The target is a DUF5655 domain-containing protein from the Terrabacteria group.

Target sequence: MTPTLDGYLADQDPDAVRRLLTFRTMVTDLGDDIEERVHRTEVAWARTRVFAAAFIYSSRLEVAVDLLRRVHHPQLRDAFPTTQKVVTHRLTITEDEQLDDVLAGMLAEAYESVGPGTR

Starting minibinder sequence: QFISKEEMKEMYELADDEELTEMEAMFGGMSVEEARKLLKKMEEEALNADDDDDDAYHGERGRKQMYAYMYIYYKENQ

A model of the two together, with the target as the first chain:
Amino acid sequence: MTPTLDGYLADQDPDAVRRLLTFRTMVTDLGDDIEERVHRTEVAWARTRVFAAAFIYSSRLEVAVDLLRRVHHPQLRDAFPTTQKVVTHRLTITEDEQLDDVLAGMLAEAYESVGPGTR
Amino acid sequence: QFISKEEMKEMYELADDEELTEMEAMFGGMSVEEARKLLKKMEEEALNADDDDDDAYHGERGRKQMYAYMYIYYKENQ
């Protein structure tokens, strides 16, 4: 069963919900060719390929940003290869101020370099 | 290895009680060698993945990998 965004956000921590919705706006502002995919455990955004995702765990917002290179970030919690070319970066967001221009820049890179497909 | 020893330490030190409980539930009783084999398998699966394969479960996959690294760090630094 594929939940709705409202269903995914129901009964979650209000601060995490607010931060996820802010992150969502940062993603959707990148272009008009983005599909939002709501799963039971996360929300993902795709052009041809998924390039970003967000999920709430333990009352914290976590976000994933896919890039063709490994980068450092102060909120980076984990990074792992998902294909030969793509590295997923998982960040933990615990303050509104962490949804900043640095993160927006990472999202723009993901949108341009991973979203179109990596073949 | 994709994650450095310093990064493994940080993953463990930043973990809250819920994460430590889940790590133990998932990896408790496993040897360090078994946990390292799991990480290698996950890396091999990524290297063999189709370029169009986009894993919609970023949270679950990332958490399993993180828990494996945290577990190895914990066991090697007891």
């Amino acid at each position: 069963m594929t939940p709705t965004l409202d269903g995914y956000l129901a009964d979650q921590d209000p601060d995490a919900v607010r931060r996820l919705l802010t992150f969502r706006t940062m993603v959707t502002d990148l272009g008009d060719d983005i599909e939002e995919r709501v799963h039971r455990t996360e929300v993902a955004w795709a052009r041809t390929r998924v390039f970003a995702a967000a999920f709430i765990y333990s009352s914290r917002l976590e976000v994933a940003v896919d890039l063709l290179r490994r980068v450092h970030h102060p909120q980076l919690r984990d990074a792992f290869p998902t294909t030969q070319k793509v590295v997923t970066h998982r960040l933990t967001i615990t303050e509104d101020e962490q949804l900043d221009d640095v993160l927006a820049g990472m999202l723009a890179e993901a949108y341009e370099s991973v979203g179109p497909g990596t073949r | 290895q994709f994650i450095s020893k310093e990064e493994m330490k940080e993953m463990y030190e930043l973990a809250d009680d819920e994460e430590l409980t889940e790590m133990e539930a998932m990896f408790g009783g496993m040897s360090v060698e078994e946990a390292r084999k799991l990480l290698k398998k996950m890396e091999e699966e990524a290297l063999n993945a189709d370029d169009d394969d986009d894993d919609a479960y970023h949270g679950e996959r990332g958490r399993k990998q993180m828990y494996a690294y945290m577990y190895i760090y914990y066991k090697e630094n007891q």

All structures and binding effects here are computed predictions, not experimental measurements.

Would changing the binder's Glu19 to Arg and Ala56 to Leu help or hurt the interaction? Hurt, and badly, the prediction says. Glu19 forms salt bridges with target Arg60 and Arg77, so an arginine here probably meets repulsion, while Ala56 rests on target His39. The variant cannot be placed reliably on the target, leaving its contacts unknown. The starting design remains the template, the best design so far, on which each variant is built.

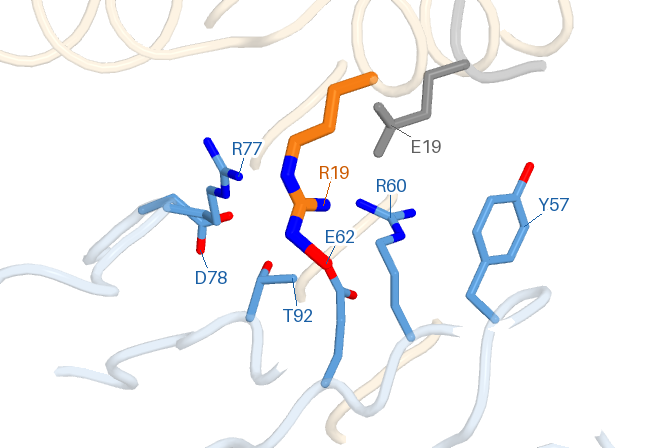
Glu19 to Arg near target Arg60, Glu62 and Arg77, with the old side chain gray, the new one orange and target residues blue. Dashes in these pictures mark polar contacts in a single prediction; the discussion ignores those that don't recur across predictions.

Relative to the template, would His58 to Leu and Met66 to Trp be expected to raise or lower binding? Lower it, most likely. Leucine still fits against target Ala53, Ala64 and Thr88, but cannot make histidine's side-chain hydrogen bonds to target Glu42 and Asp66. Trp66 meanwhile trades contact with target Arg90 for Asp78, so either change could be responsible.

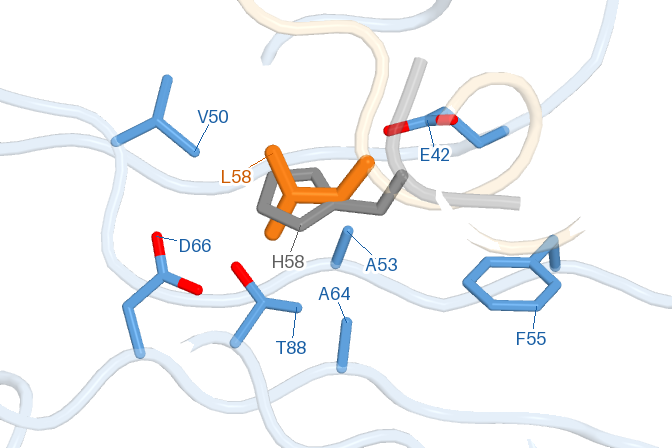
His58 to Leu among target Glu42, Ala53, Ala64, Asp66 and Thr88.

True or false: Glu18 to Gln, Glu19 to Ile, Asp53 to Glu and His58 to Arg would cost the binder some binding. True, and the predicted loss is large. No dependable bound structure emerges. Isoleucine cannot keep Glu19's salt bridges, though, and arginine may be too long for the site His58 occupies.

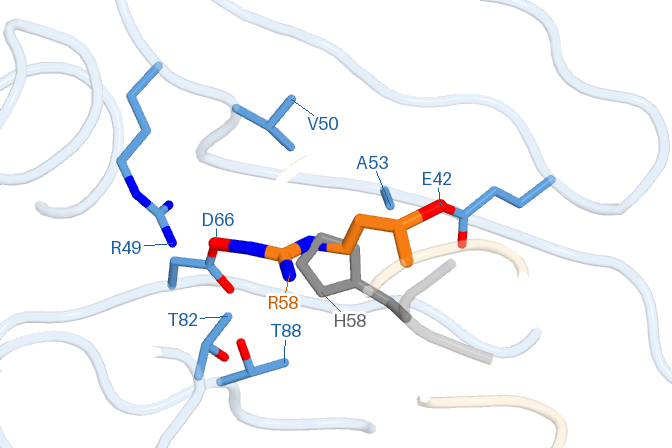
His58 to Arg near target Glu42, Val50, Ala53 and Asp66.

Would Glu19 to Val and Met66 to Gln help or hurt? They are predicted to hurt. Gln66 gains a hydrogen bond to target Arg90, but Val19 only grazes target Arg77, and the glutamate's salt bridges are gone. A short, uncharged side chain seems a poor substitute beside these arginines.

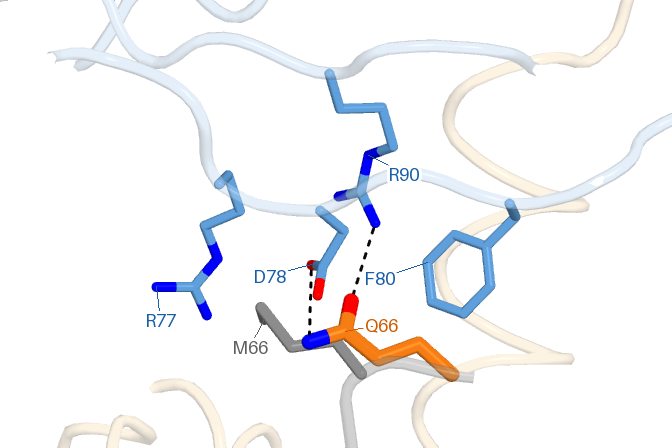
Met66 to Gln beside target Arg77, Asp78 and Arg90.

Should we expect Leu14 to Phe, Glu18 to Asp, Glu22 to Lys and Asp52 to His to raise or lower binding? Lower it, by the prediction. His52 gives up the aspartate's salt bridge to target Arg119, and the changes at 18 and 22 remove hydrogen bonds to target Ser58 and Tyr57. Phe14, like the leucine, hardly reaches target Arg77, so it appears to offer little in return.

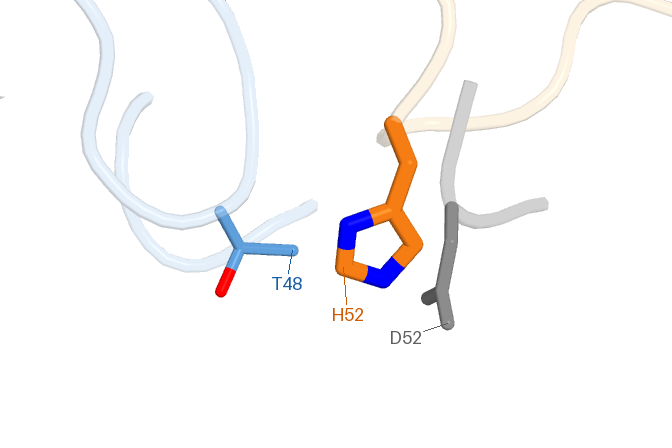
Asp52 to His near target Thr48, with the old binder overlaid on the new pose.

True or false: Phe2 to Tyr, Glu19 to Thr, Leu47 to Asn and Met70 to Asp would weaken binding. True, predicted binding falls. Phe2 lies against a target patch including Ala79, Phe80, Pro81 and Val87, whereas the more polar Tyr2 finds no lasting contact. Thr19 loses the salt bridges, and Asn47 a backbone hydrogen bond to target Gln84. Asp70 pairs with target Arg77 but sits near the like-charged Asp78. The whole binder also shifts, making the cause hard to assign.

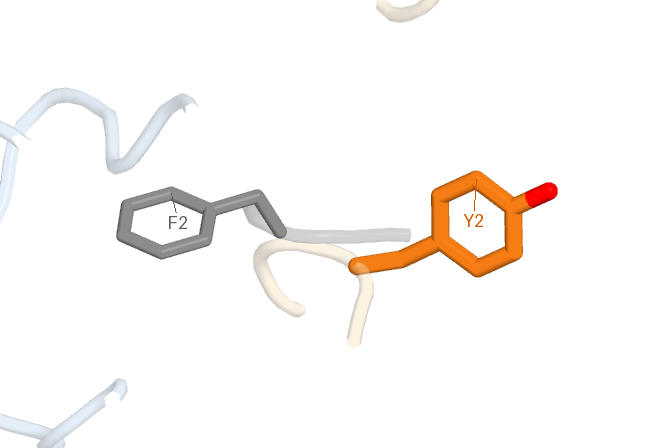
Phe2 to Tyr, with the old binder overlaid on the new pose and no target residue near enough to draw.

Would His58 to Thr and Arg63 to Tyr help or hurt the interaction? Hurt, as modelled. Thr58 keeps the backbone hydrogen bond to target Glu42 but loses histidine's packing and side-chain hydrogen bonds. Tyr63 exchanges a salt bridge with target Glu62 for contact with Phe55 and Arg90, while binder Glu22 and Tyr67 let go of target Tyr57.

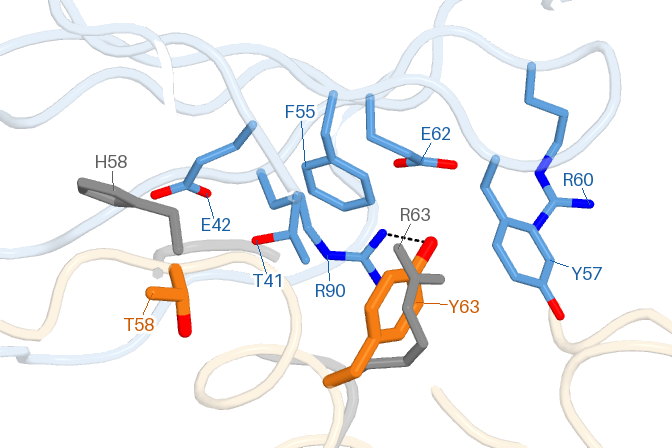
His58 to Thr and Arg63 to Tyr, with target Glu42, Phe55, Tyr57, Glu62 and Arg90.

Compared with the template, would Leu14 to Lys and Arg63 to Met be expected to raise or lower binding? Raise it, most likely. Met63 gives up the salt bridge to target Glu62 but lies against both Phe55 and Tyr57 of the target, and a flexible, nonpolar chain plausibly suits those rings. Lys14 only brushes target Pro74 and Arg77, though it may contribute. This variant becomes the template.

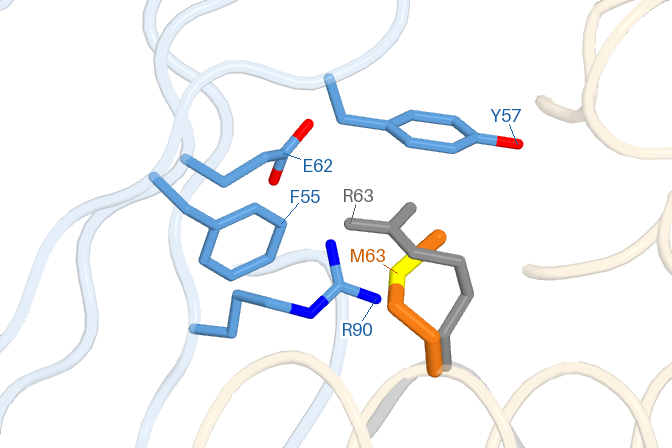
Arg63 to Met beside target Phe55, Tyr57 and Glu62.

True or false: changing the binder's Glu22 to Asp and Tyr57 to Leu would cost it binding. False; it is predicted to gain. Leu57 settles against target His39 and Glu42, where the tyrosine made only glancing contact with Glu42. Asp22 hydrogen bonds to the target's Tyr57, as do the backbones of binder Glu18 and Glu19. The smaller side chains may allow a closer fit, and both are carried forward.

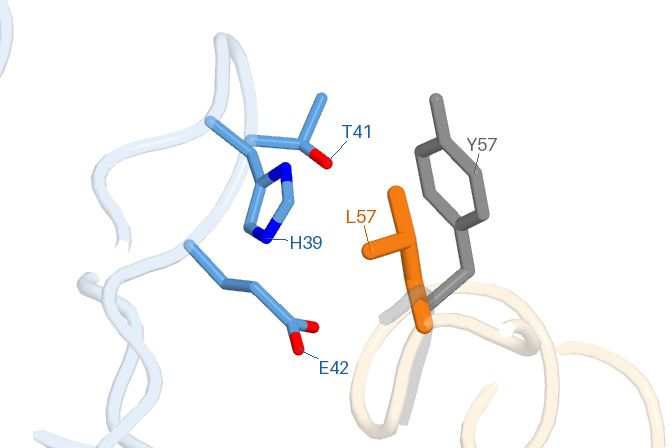
Binder Tyr57 to Leu beside target His39, Thr41 and Glu42.

Would Asp16 to Ser, Asp50 to Pro, Asp55 to Thr and Gln65 to Met help or hurt? Help, according to the prediction. Met65 loses glutamine's hydrogen bond to target Asp78 but stays on target Phe80, now joined by binder Ile3, Met11 and Tyr69. This nonpolar cluster may outweigh the loss of Asp16's salt bridge to target Arg60. Pro50 and Thr55 make little or no contact. All four changes enter the template.

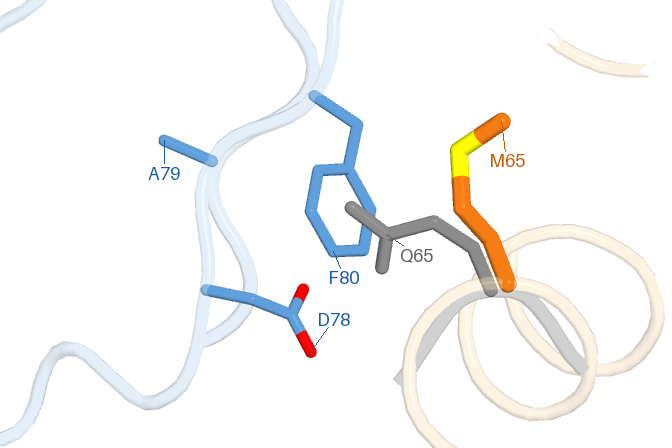
Gln65 to Met beside target Asp78, Ala79 and Phe80.

Would Ser16 to Asp, Pro50 to Asp, Asp53 to Tyr and Met65 to Trp raise or lower predicted binding? Lower it, by a wide margin. The aspartates restore salt bridges to target Arg60 and Arg119, but Tyr53 loses a backbone hydrogen bond to target Arg49. Trp65 covers target Phe80 and Pro81 while binder Ile3 and Met11 leave Phe80, suggesting that its bulk breaks up the cluster.

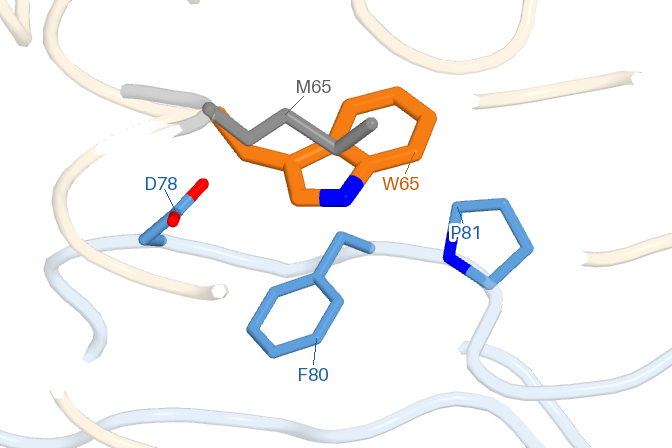
Met65 to Trp beside target Asp78, Phe80 and Pro81.

True or false: Ser16 to Glu and Ala46 to Leu would cost some binding. True, in the model binding drops. Glu16 makes a salt bridge to target Arg60, and Leu46 touches target Thr82 just as alanine does. Binder Arg61 loses its hydrogen bond to the backbone of target Pro81, but otherwise the contacts do little to explain the result.

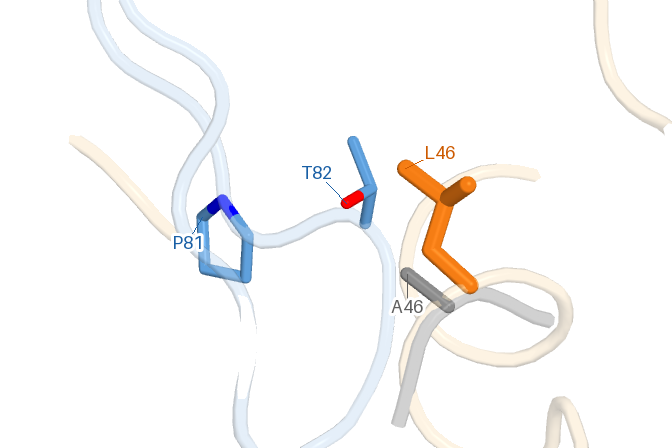
Ala46 to Leu beside target Pro81 and Thr82.

Would Phe2 to His and Ala15 to Ser help or hurt the interaction? Hurt, the prediction suggests. His2 does not hold phenylalanine's place on target Phe80 and Pro81. Binder Ile3 and Met11 also leave Phe80, and binder Glu7 loses its salt bridge to target Arg70. Position 15 scarcely meets the target either way, so the more polar ring at 2 is the likelier cause.

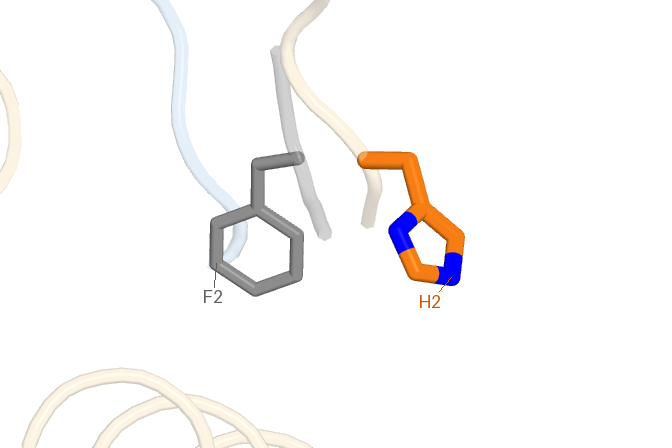
Phe2 to His, with the old binder overlaid on the new pose and no target residue close enough to show.

Relative to the template, would Asp51 to Lys and Arg61 to Trp be expected to raise or lower binding? Neither; it would likely stay about the same. Lys51 loses the salt bridge to target Lys85 but lies along target Leu68, Lys85 and Thr118 and makes new backbone hydrogen bonds. Trp61 swaps the hydrogen bond to target Pro81 for contact with Phe80 and Thr82. Gains and losses seem to cancel, and the template is unchanged.

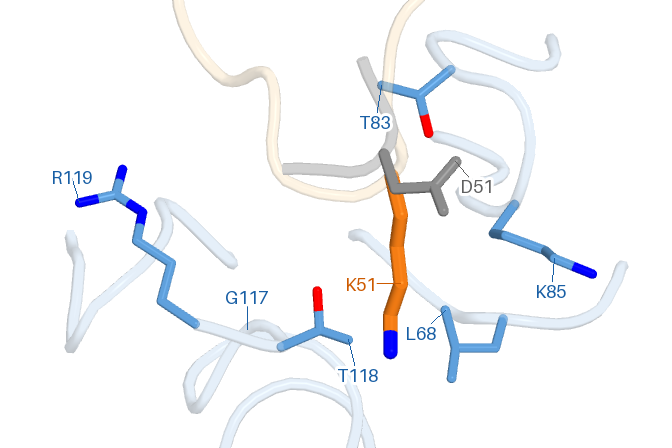
Asp51 to Lys among target Leu68, Thr83, Lys85 and Thr118.

True or false: His58 to Ile, Glu60 to Asn, Tyr69 to Met and Met70 to Asp would weaken binding. True, with a steep predicted drop. Ile58 loses histidine's packing and its hydrogen bonds to target Glu42 and Asp66, Asn60 loses the hold on target Thr41, and the binder shifts. Met69 stays on target Phe80, and Asp70 forms salt bridges to target Arg77 and Arg90, apparently without making up the difference.

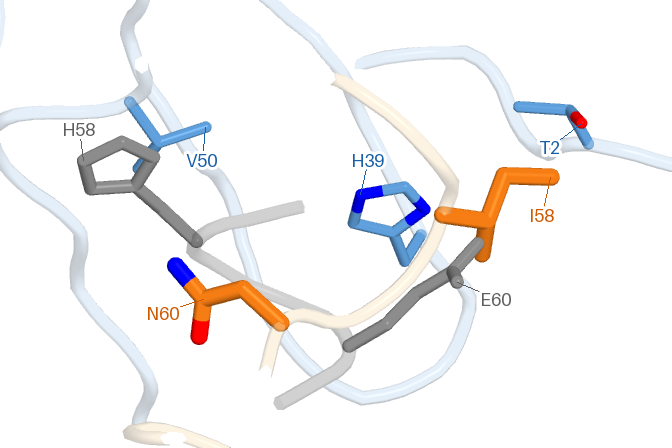
His58 to Ile and Glu60 to Asn near target His39 and Val50, with the old binder overlaid on the new pose.

Would Leu57 to Gly and Tyr67 to Leu help or hurt? They are expected to hurt. Glycine has no side chain to set against target His39 and Glu42, and it may loosen the binder's loop. Leu67 lacks the hydroxyl that lets tyrosine hydrogen bond to target Tyr57, and it finds no stable contact instead.

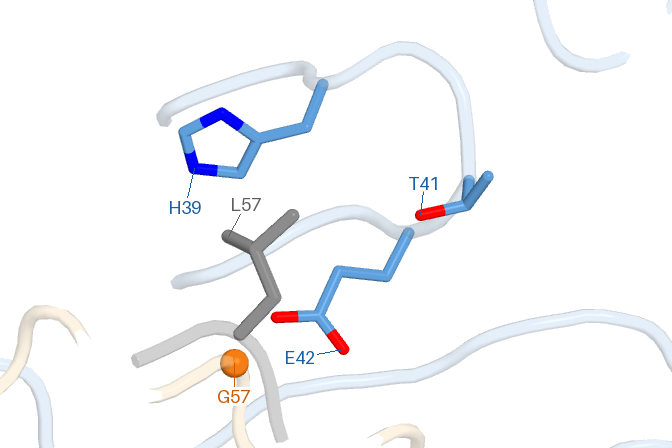
Leu57 to Gly beside target His39, Thr41 and Glu42.

The best design overall, predicted to be far better than the start, carries Leu14 to Lys, Asp16 to Ser, Glu22 to Asp, Asp50 to Pro, Asp55 to Thr, Tyr57 to Leu, Arg63 to Met and Gln65 to Met.

Final sequence: QFISKEEMKEMYEKASDEELTDMEAMFGGMSVEEARKLLKKMEEEALNAPDDDDTALHGERGMKMMYAYMYIYYKENQ

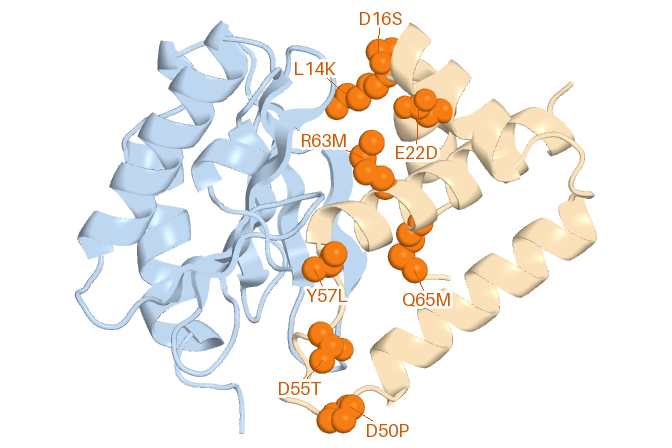
The final complex, with the target pale blue, the binder pale orange and side chains that differ from the start as orange spheres.

What does this target want from a binder? Every variant combines changes, so preferences at single positions are inferences. The predictions favor keeping binder His58, which both packs into the site around target Ala53, Ala64 and Thr88 and hydrogen bonds to Asp66, and an acidic Glu19 facing target Arg77. Every variant that replaces either fares worse.

They also favor medium-sized nonpolar side chains on the target's rings: binder Met63 on Phe55 and Tyr57, Leu57 on His39, and Met65 on Phe80, where binder Phe2, Ile3, Met11 and Tyr69 gather too. Around these, the best design has hydrogen bonds from Asp22 and Tyr67 to target Tyr57, and salt bridges from Glu7, Asp51 and Asp54 to target Arg70, Lys85 and Arg37, respectively.

The predictions argue against a positive or uncharged residue at binder position 19, a more polar ring at 2, tryptophan at 65, and glycine at 57 together with leucine at 67. Nor do they reward salt bridges for their own sake: variants that add them at 16, 50 or 70 while losing contacts elsewhere all fall behind the template.